# Mutating a minibinder against UPF0235 protein KC594_11925

The target is UPF0235 protein KC594_11925 from Nitrospiraceae, or possibly one domain of it.

Target sequence: MVDDYIHETADGVILRVYAQPRASKTAYVGPHGEKGLKFTLAAPPVEGEANEMLCAFLAKQLQLPKGAVIMISGSGSRHKRIRLTGISIEKVKQYFRKWK

Starting binder sequence: SEYSEEDIENFAFLYDFFKDRYRRAIREYREGLRSSRRRREERERELERAERNFKGFLEWIKGVLSKEDYERYLKRISQ

Predicted complex (target, then binder):
């Protein structure tokens, strides 16, 4: 369930994310077993931009300002935790539940 | 056509992302011209990286998309 990867804290809504690099496109692709909400990240030759690209993509998809989406752990790992501010957990869950 | 409309929108997002990072790097370089030599050199390296990333993306996307999908992408980024 996507809800297992979305939880509220005093500082905002936290996402557990599994990011797969070297993909043909940047997209949310659904929950990934017990690892988290899976995103693919497009593989142009991109120096040091992947984490910021993921956060900017999430900000666009959730209609949040750039500063409202912060990677709080996992900068060098596929397993990431991302904090969202200025959005209710209900809206976040709604977004991830309607993945096609 | 190989890619959905959502896929094309996500490619257009990538265009905007890399373009905006390059534009920001240009602005920061210009605003820092009175800074120390070390800071000017750091800004120049950041600008060079942002330029490489943007131009690299532009070449990469031409290689990823069919002619039809590339035209759909071009139309989207012109809006």
């Amino acid at each position: 369930m996507v809800d297992d990867y979305i939880h509220e804290t005093a500082d905002g809504v936290i996402l557990r994310v599994y990011a797969q690099p070297r993909a043909s496109k940047t997209a949310y692709v659904g929950p990934h077993g017990e690892k988290g909400l899976k995103f693919t990240l497009a593989a142009p030759p991109v120096e040091g931009e992947a984490n910021e690209m993921l956060c900017a993509f999430l900000a666009k998809q959730l209609q949040l300002p750039k500063g409202a989406v912060i990677m709080i752990s996992g900068s060098g790992s596929r397993h990431k935790r991302i904090r969202l501010t200025g959005i209710s957990i209900e809206k976040v869950k709604q977004y991830f539940r309607k993945w096609k | 056509s190989e890619y959905s409309e959502e896929d094309i929108e996500n490619f257009a997002f990538l265009y905007d992302f890399f373009k905006d990072r390059y534009r920001r790097a240009i602005r920061e370089y210009r605003e820092g011209l009175r800074s120390s030599r070390r800071r000017r050199e750091e800004r120049e390296r950041e600008l060079e990286r942002a330029e490489r990333n943007f131009k690299g993306f532009l070449e990469w996307i031409k290689g990823v998309l069919s002619k039809e999908d590339y035209e759909r992408y071009l139309k989207r980024i012109s809006q």

All structures here, and all verdicts on whether a mutation strengthens, weakens or preserves binding, are computed rather than measured.

## Round 1

What does R21Y, in the binder's first helix, do to the starting design?

Prediction: Binding is reduced. Binder Arg21 forms salt bridges with target Glu49 and Glu52, and the variant cannot be placed confidently on the target. Tyrosine is neutral, so the likely cause is the loss of a positive charge facing this acidic pair. The starting design remains the current lead.

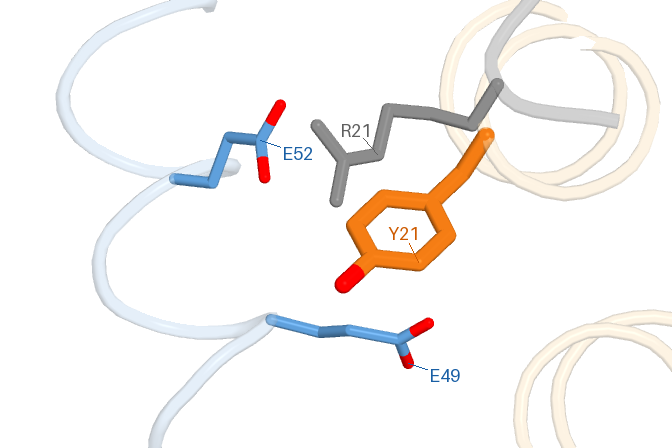
R21Y beside target Glu49 and Glu52, with the old side chain gray, the new one orange and target residues blue. Each close-up shows one of several predicted models, with close polar atoms joined by dashes; a bond that most other predictions lack is treated as absent in the text.

## Round 2

How does the binder fare with Y3L in its opening loop and F17W in its first helix?

Prediction: Binding is greatly reduced, and no reliable pose emerges. Binder Tyr3 only grazes target Ser24, whereas Phe17 rests against target Glu52, Met53 and Ala56. Tryptophan may be too bulky for that helical surface, though the two mutations are not separated.

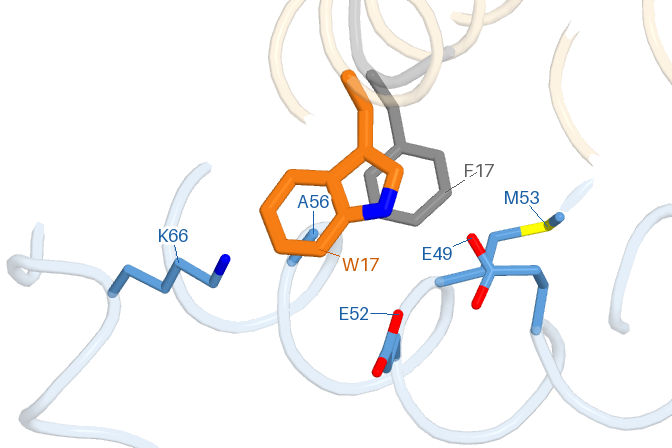
F17W with target Glu49, Glu52, Met53, Ala56 and Lys66.

## Round 3

What follows from E6D in the first helix, with R49Q and N53I in the second?

Prediction: Binding is reduced, with the pose uncertain. In the current lead, Glu6 has no steady partner, Arg49 lies against target Glu47, and Asn53 hydrogen-bonds to that glutamate's backbone. Glutamine removes a positive charge near an acid, and isoleucine's side chain cannot hydrogen-bond. Either loss could matter.

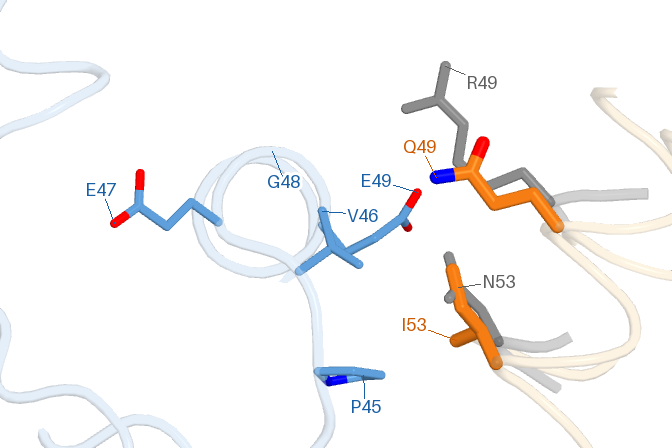
N53I and R49Q along the target stretch from Pro45 to Glu49.

## Round 4

What happens when the first helix takes E6R and N10G?

Prediction: The pair reduces binding and leaves no trustworthy pose. Binder Asn10, unlike Glu6, is engaged: it hydrogen-bonds to the backbone of target Thr26 and touches target Phe57. Glycine has no side chain for either job and tends to loosen helices, making it the likelier cause.

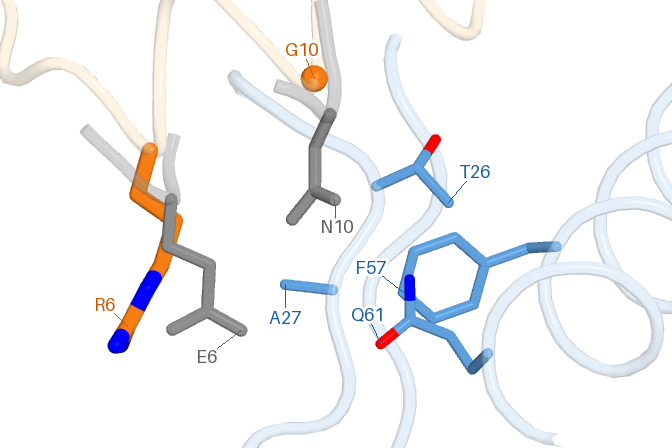
N10G and E6R with target Thr26, Ala27, Phe57 and Gln61.

## Round 5

How do N10G, R21M and the loop mutation S66D act together?

Prediction: Binding is sharply reduced, and the binder's placement is unresolved. Its Ser66 has no steady contact to lose. Glycine, however, removes the side chain that bonds to target Thr26, while uncharged methionine cannot form salt bridges with target Glu49 and Glu52. Losing both polar anchors plausibly compounds the damage.

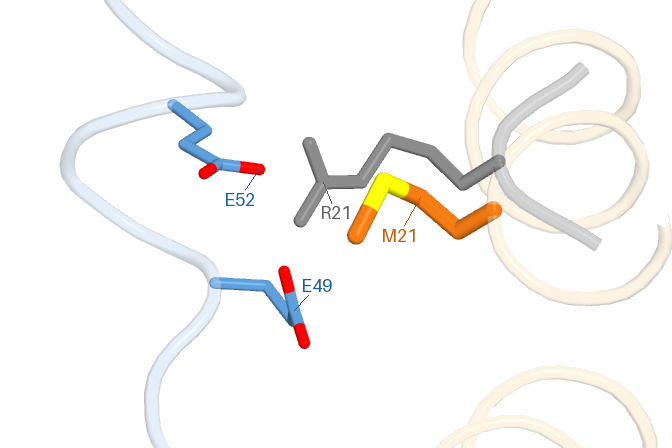
R21M opposite target Glu49 and Glu52.

## Round 6

What is the effect of E6L, F17L and R21Y, all in the first helix?

Prediction: The result is greatly reduced binding, without a dependable pose. R21Y is already unfavorable alone. Leucine at binder position 17 may add to the cost by covering target Glu52, Met53 and Ala56 less fully than phenylalanine, although E6L cannot be ruled out.

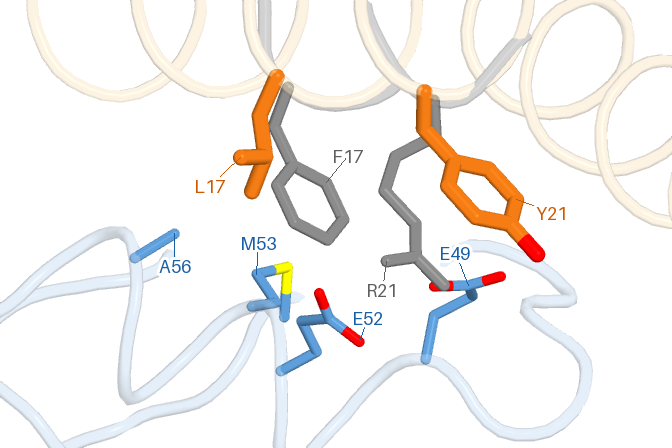
F17L and R21Y, laid onto the earlier design's pose, with target Glu49, Glu52, Met53 and Ala56.

## Round 7

What does L14E, which puts an acid into the first helix, do?

Prediction: Binding is essentially unchanged. Binder Leu14 sits against target Met53, and glutamate keeps that contact while adding a hydrogen bond to target Thr26. Binder Phe18 also reaches the methionine. These gains may just offset the cost of partly burying a charge. The mutation is not kept.

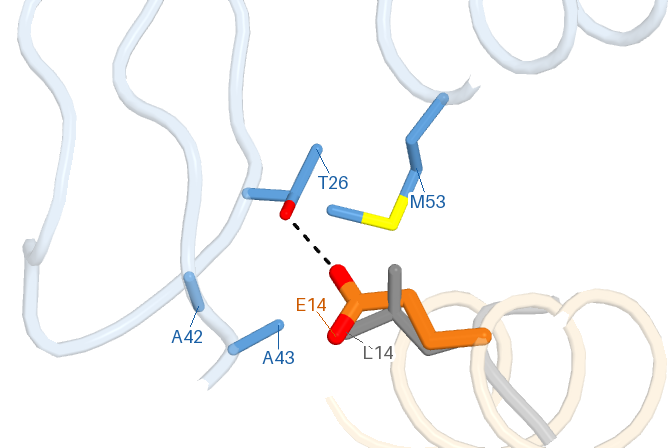
L14E among target Thr26, Ala42, Ala43 and Met53.

## Round 8

How does the binder respond to E2N in the opening loop together with R21K?

Prediction: Binding is improved, and this variant becomes the current lead. Binder Lys21 keeps the salt bridges to target Glu49 and Glu52 and also nestles against both, while position 2 stays out of steady contact. A closer fit with the same charge is a plausible explanation, though R21K is not isolated. The gain comes despite binder Arg24 approaching the similarly charged target Lys66.

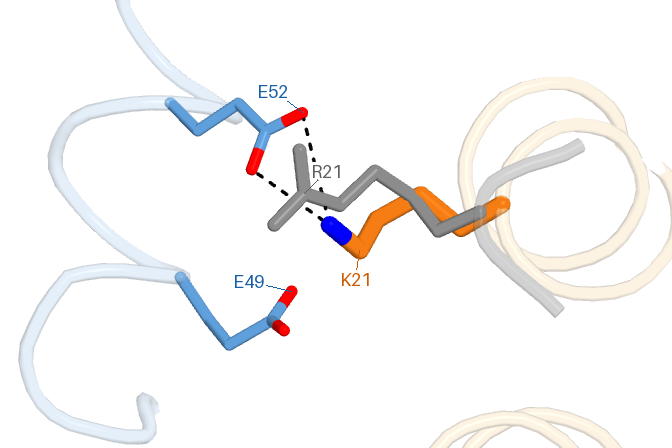
R21K facing target Glu49 and Glu52.

## Round 9

What comes of F13V and F17L, one helical turn apart?

Prediction: Binding is strongly reduced, and no convincing complex forms. Binder Phe13 lies on the target around Ala56, Phe57 and Lys60, and binder Phe17 covers target Glu52, Met53 and Ala56. Smaller aliphatic side chains probably cannot span this patch as the two rings do.

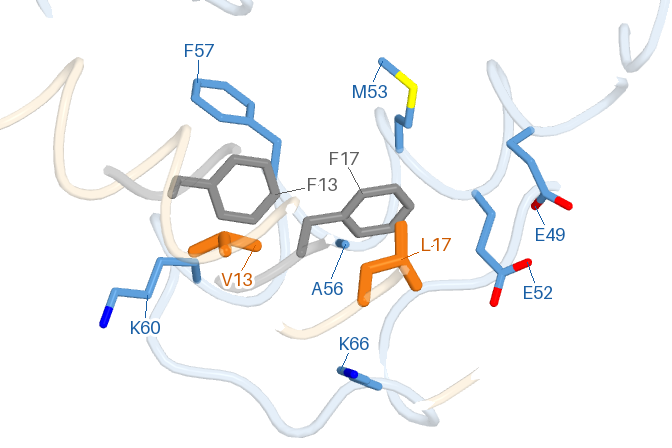
F17L and F13V with target residues including Glu52, Met53, Ala56, Phe57 and Lys60.

## Round 10

Where do E6R and F18Y, with K55Q in the second helix, take the design?

Prediction: They improve binding, and all three enter the current lead. Binder Glu6, which by now bonds to target Trp99 and Lys100, gives way to an arginine that leans on the tryptophan and hydrogen-bonds to target Gln61. Binder Phe18 has no steady contact in the preceding lead, but Tyr18 meets target Pro44, Val46 and Glu49. Binder position 55 remains unengaged, and Arg24 is no longer close to target Lys66. Fuller packing and less repulsion may both help, but no single mutation can be credited.

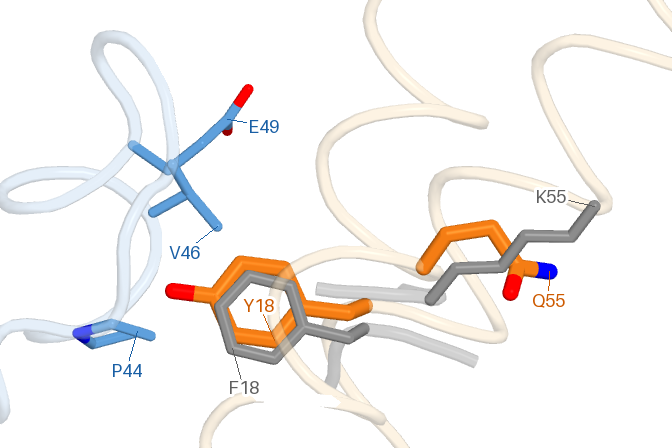
F18Y and K55Q, with target Pro44, Val46 and Glu49.

## Round 11

What does R49K, an exchange of positive residues in the second helix, do?

Prediction: Binding is improved, so Lys49 joins the current lead. Both side chains lie against target Glu47 and form a salt bridge with target Glu49, and binder Arg24 is again near target Lys66. The contacts do not explain the gain.

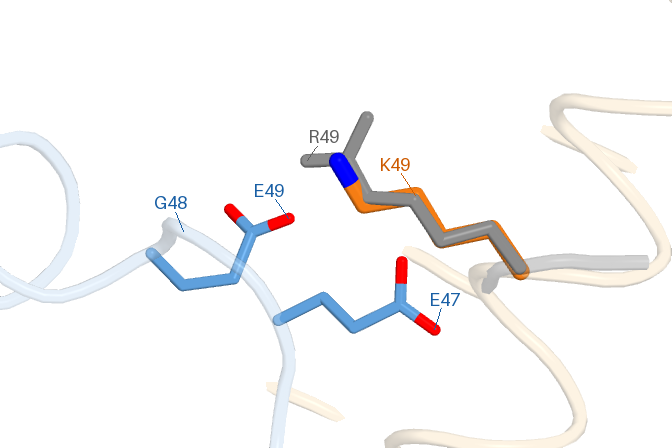
R49K next to target Glu47, Gly48 and Glu49.

## Round 12

What happens with R30K in the first helix, L33K in the connecting loop and F57R in the second helix?

Prediction: Binding is reduced. Binder positions 30 and 33 have no steady contacts before or after. Binder Phe57 rests on target Pro44, whereas arginine instead hydrogen-bonds to the backbone of target Ala42. Binder Tyr18 also leaves the proline, gaining a hydrogen bond to target Glu49. The new bonds seem a poor trade for aromatic packing.

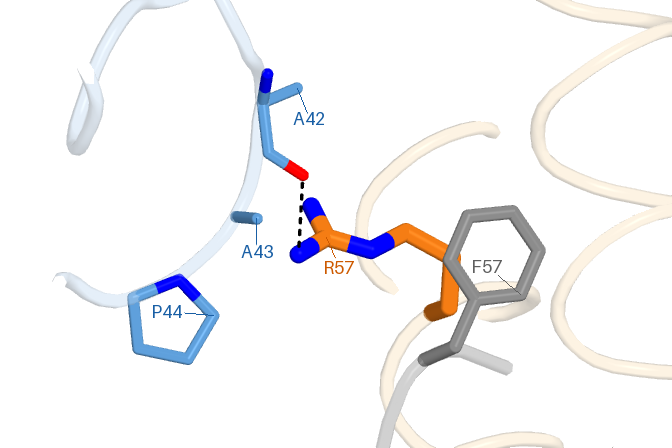
F57R beside target Ala42, Ala43 and Pro44.

## Round 13

How does F57R fare alongside R39E, also in the second helix?

Prediction: This pairing reduces binding too. Binder position 39 stays off the interface, and Arg57 again bonds to the backbone of target Ala42. Binder Tyr18 slips off target Pro44, and binder Tyr3 and Phe11 lose target Lys25, suggesting a disturbance that spreads across the interface.

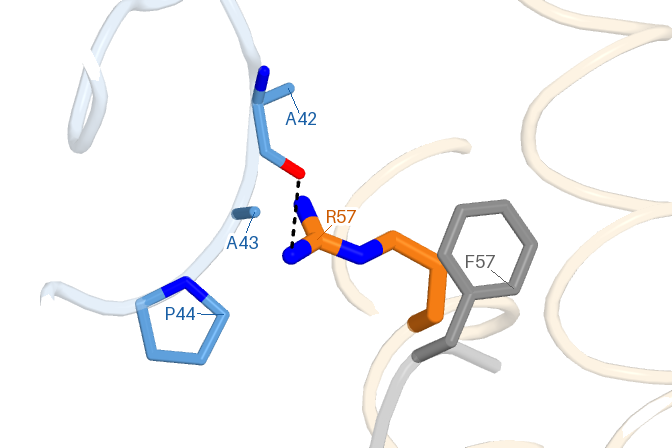
F57R with the target loop residues Ala42, Ala43 and Pro44.

## Round 14

What results from combining D7W, in the first helix, with F57R?

Prediction: Binding is greatly reduced, and the pose shifts. Binder Trp7 still touches target Lys25 but lacks aspartate's salt bridge to it. Binder Arg57 behaves as before, and Asn10 loses its hold on target Thr26 and Phe57. Replacing a charge pair with a bulky ring may help displace the helix.

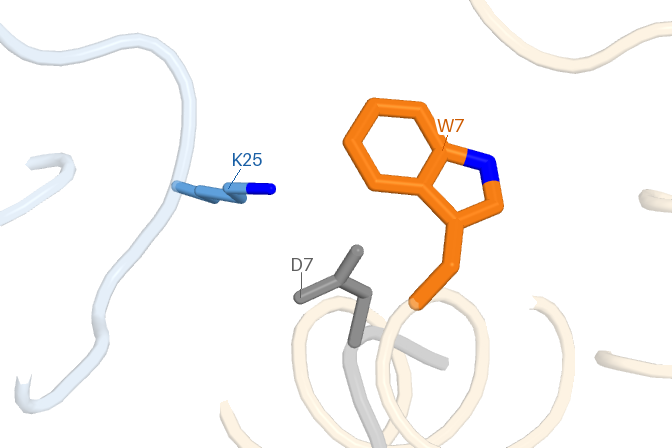
D7W next to target Lys25.

## Round 15

What do R6E, N10T and F17Y do in the first helix?

Prediction: They reduce binding severely, leaving the pose in doubt. Binder Arg6, which now touches target Trp99 and bonds to the backbone of target Lys100, reverts to an acid. Threonine may not reach target Thr26 as asparagine does, and tyrosine adds a hydroxyl to the ring covering target Met53 and Ala56. Their separate costs are unknown.

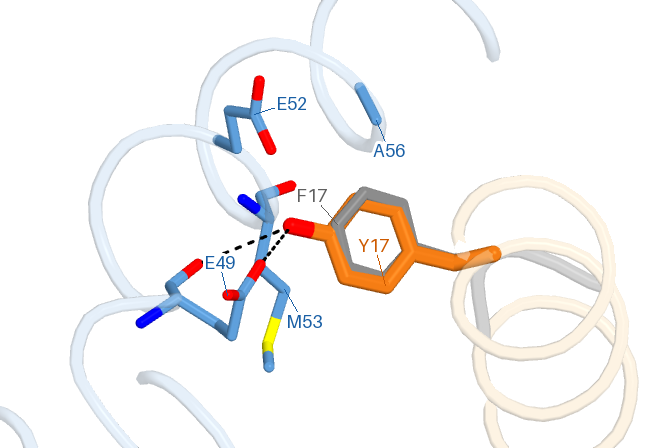
F17Y with target Glu49, Glu52, Met53 and Ala56.

## Round 16

How do N53K, G56T and F57H in the second helix affect the design?

Prediction: Binding is much reduced. Binder Asn53 touches target Val46 and bonds to the backbone of target Glu47, whereas lysine turns to a salt bridge with target Glu49. Binder Thr56 loses glycine's faint contact with target Pro45, and neither His57 nor Tyr18 of the binder holds target Pro44. An added charge pair apparently cannot replace a close fit to this loop.

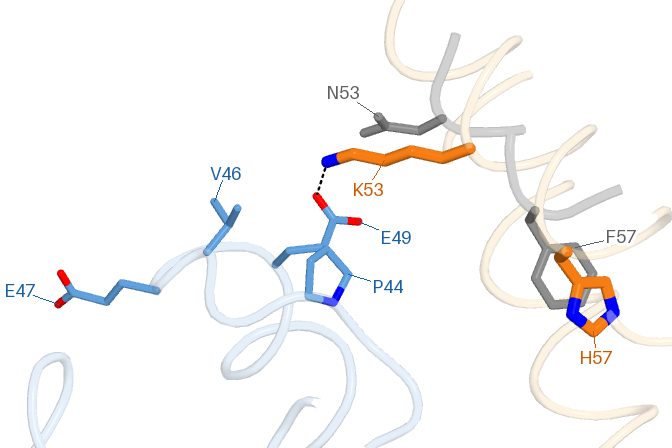
N53K and F57H near target Pro44, Val46, Glu47 and Glu49.

## Round 17

What about R52H, N53K and F57V in the same helix?

Prediction: Binding is heavily reduced, and no pose is credible. In the current lead, Arg52 forms a salt bridge with target Glu47, which mostly neutral histidine is unlikely to keep. The other mutations replace the partners of that glutamate's backbone and of target Pro44, so several holds on the loop probably weaken together.

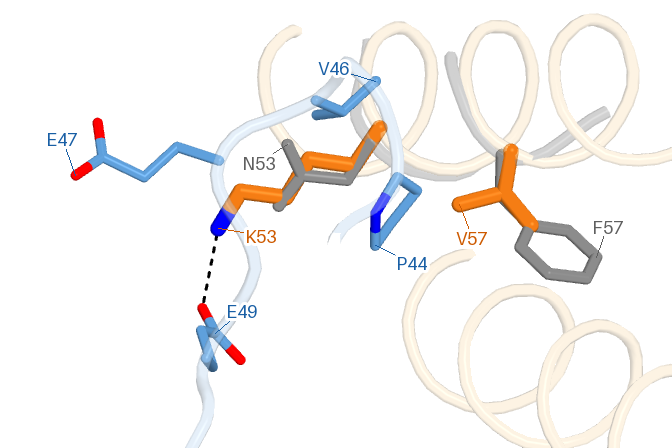
N53K and F57V near target Pro44, Val46, Glu47 and Glu49.

## Round 18

What does S4T do in the opening loop?

Prediction: Binding is about unchanged. Neither serine nor threonine contacts the target steadily, so the extra methyl group presumably has little to act on. The current lead keeps Ser4.

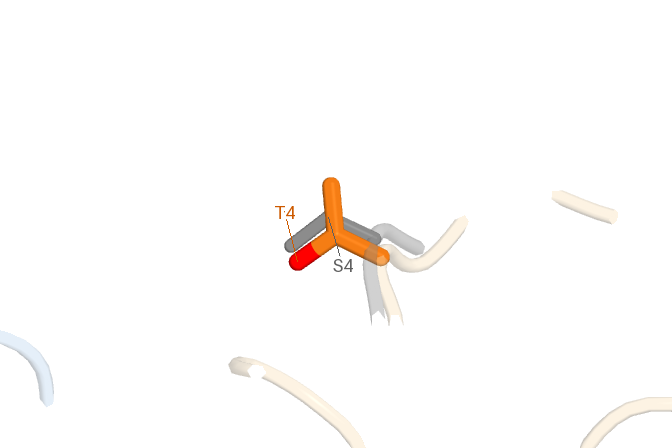
S4T, with no target residue close enough to be drawn.

## Round 19

What is the effect of F57R by itself?

Prediction: Binding is greatly reduced. Binder Arg57 again trades target Pro44 for the backbone of target Ala42. Binder Tyr18 leaves the proline, and binder Tyr3 and Phe11 leave target Lys25. New contacts from binder Phe13, Leu14 and Tyr18, to target Thr26, Ala42 and Glu49 respectively, evidently do not compensate. This mutation alone suffices for a loss, though the contacts do not explain why rounds 12 and 13 are milder.

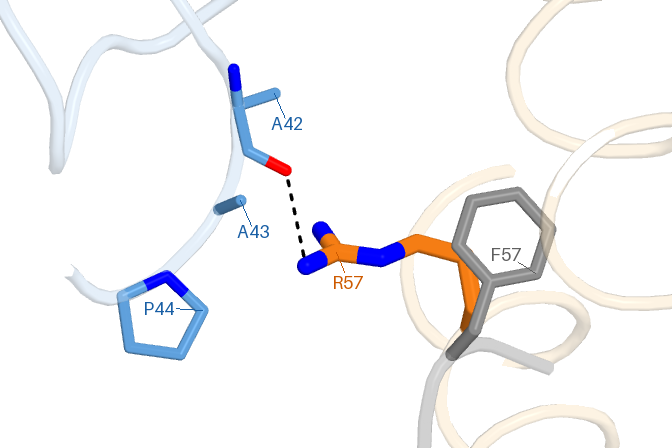
F57R near target Ala42, Ala43 and Pro44.

## The resulting design

The best design is the lead from round 11, carrying E2N, E6R, F18Y, R21K, R49K and K55Q. Its predicted binding is greatly improved over the start, and its interface is modelled with moderate confidence.

Final sequence: SNYSERDIENFAFLYDFYKDKYRRAIREYREGLRSSRRRREERERELEKAERNFQGFLEWIKGVLSKEDYERYLKRISQ

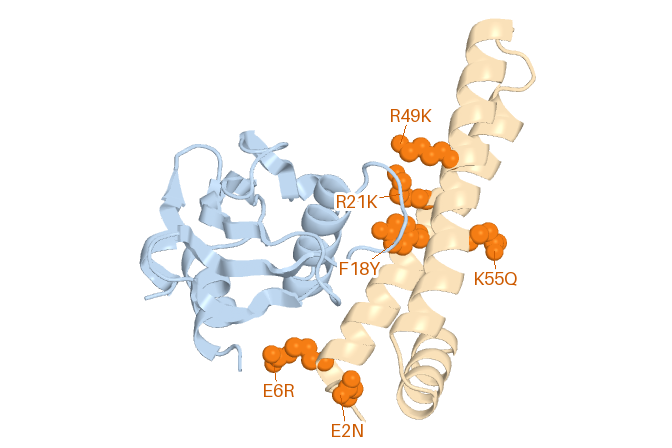
The whole final complex, with the target pale blue, the binder pale orange and side chains that differ from the start as orange spheres.

## What this target wants from a binder

The predictions favor aromatic cover on two surfaces. Binder Phe13 and Phe17, helped by Leu14, lie on the target helix around Met53 and Ala56. Binder Tyr18, Phe57 and Trp60 gather around target Pro44 and its loop.

Around these rings, the models favor complementary charges: binder Lys21 against target Glu49 and Glu52, binder Lys49 and Arg52 against target Glu49 and Glu47, and binder Asp7 against target Lys25. Binder Asn10 and Asn53 supply compact amides that bond to the target backbone, while Arg6 reaches target Trp99 and Lys100. Threonine at binder position 4 and glutamate at 14 are tolerated.

The clearest changes to avoid in the binder are arginine at 57 and tyrosine at 21, each of which reduces predicted binding alone. Combined mutations also argue, less directly, against altering Phe13, Phe17, Asn10 or Asn53, and against gaining polar contacts at the expense of packing on target Pro44.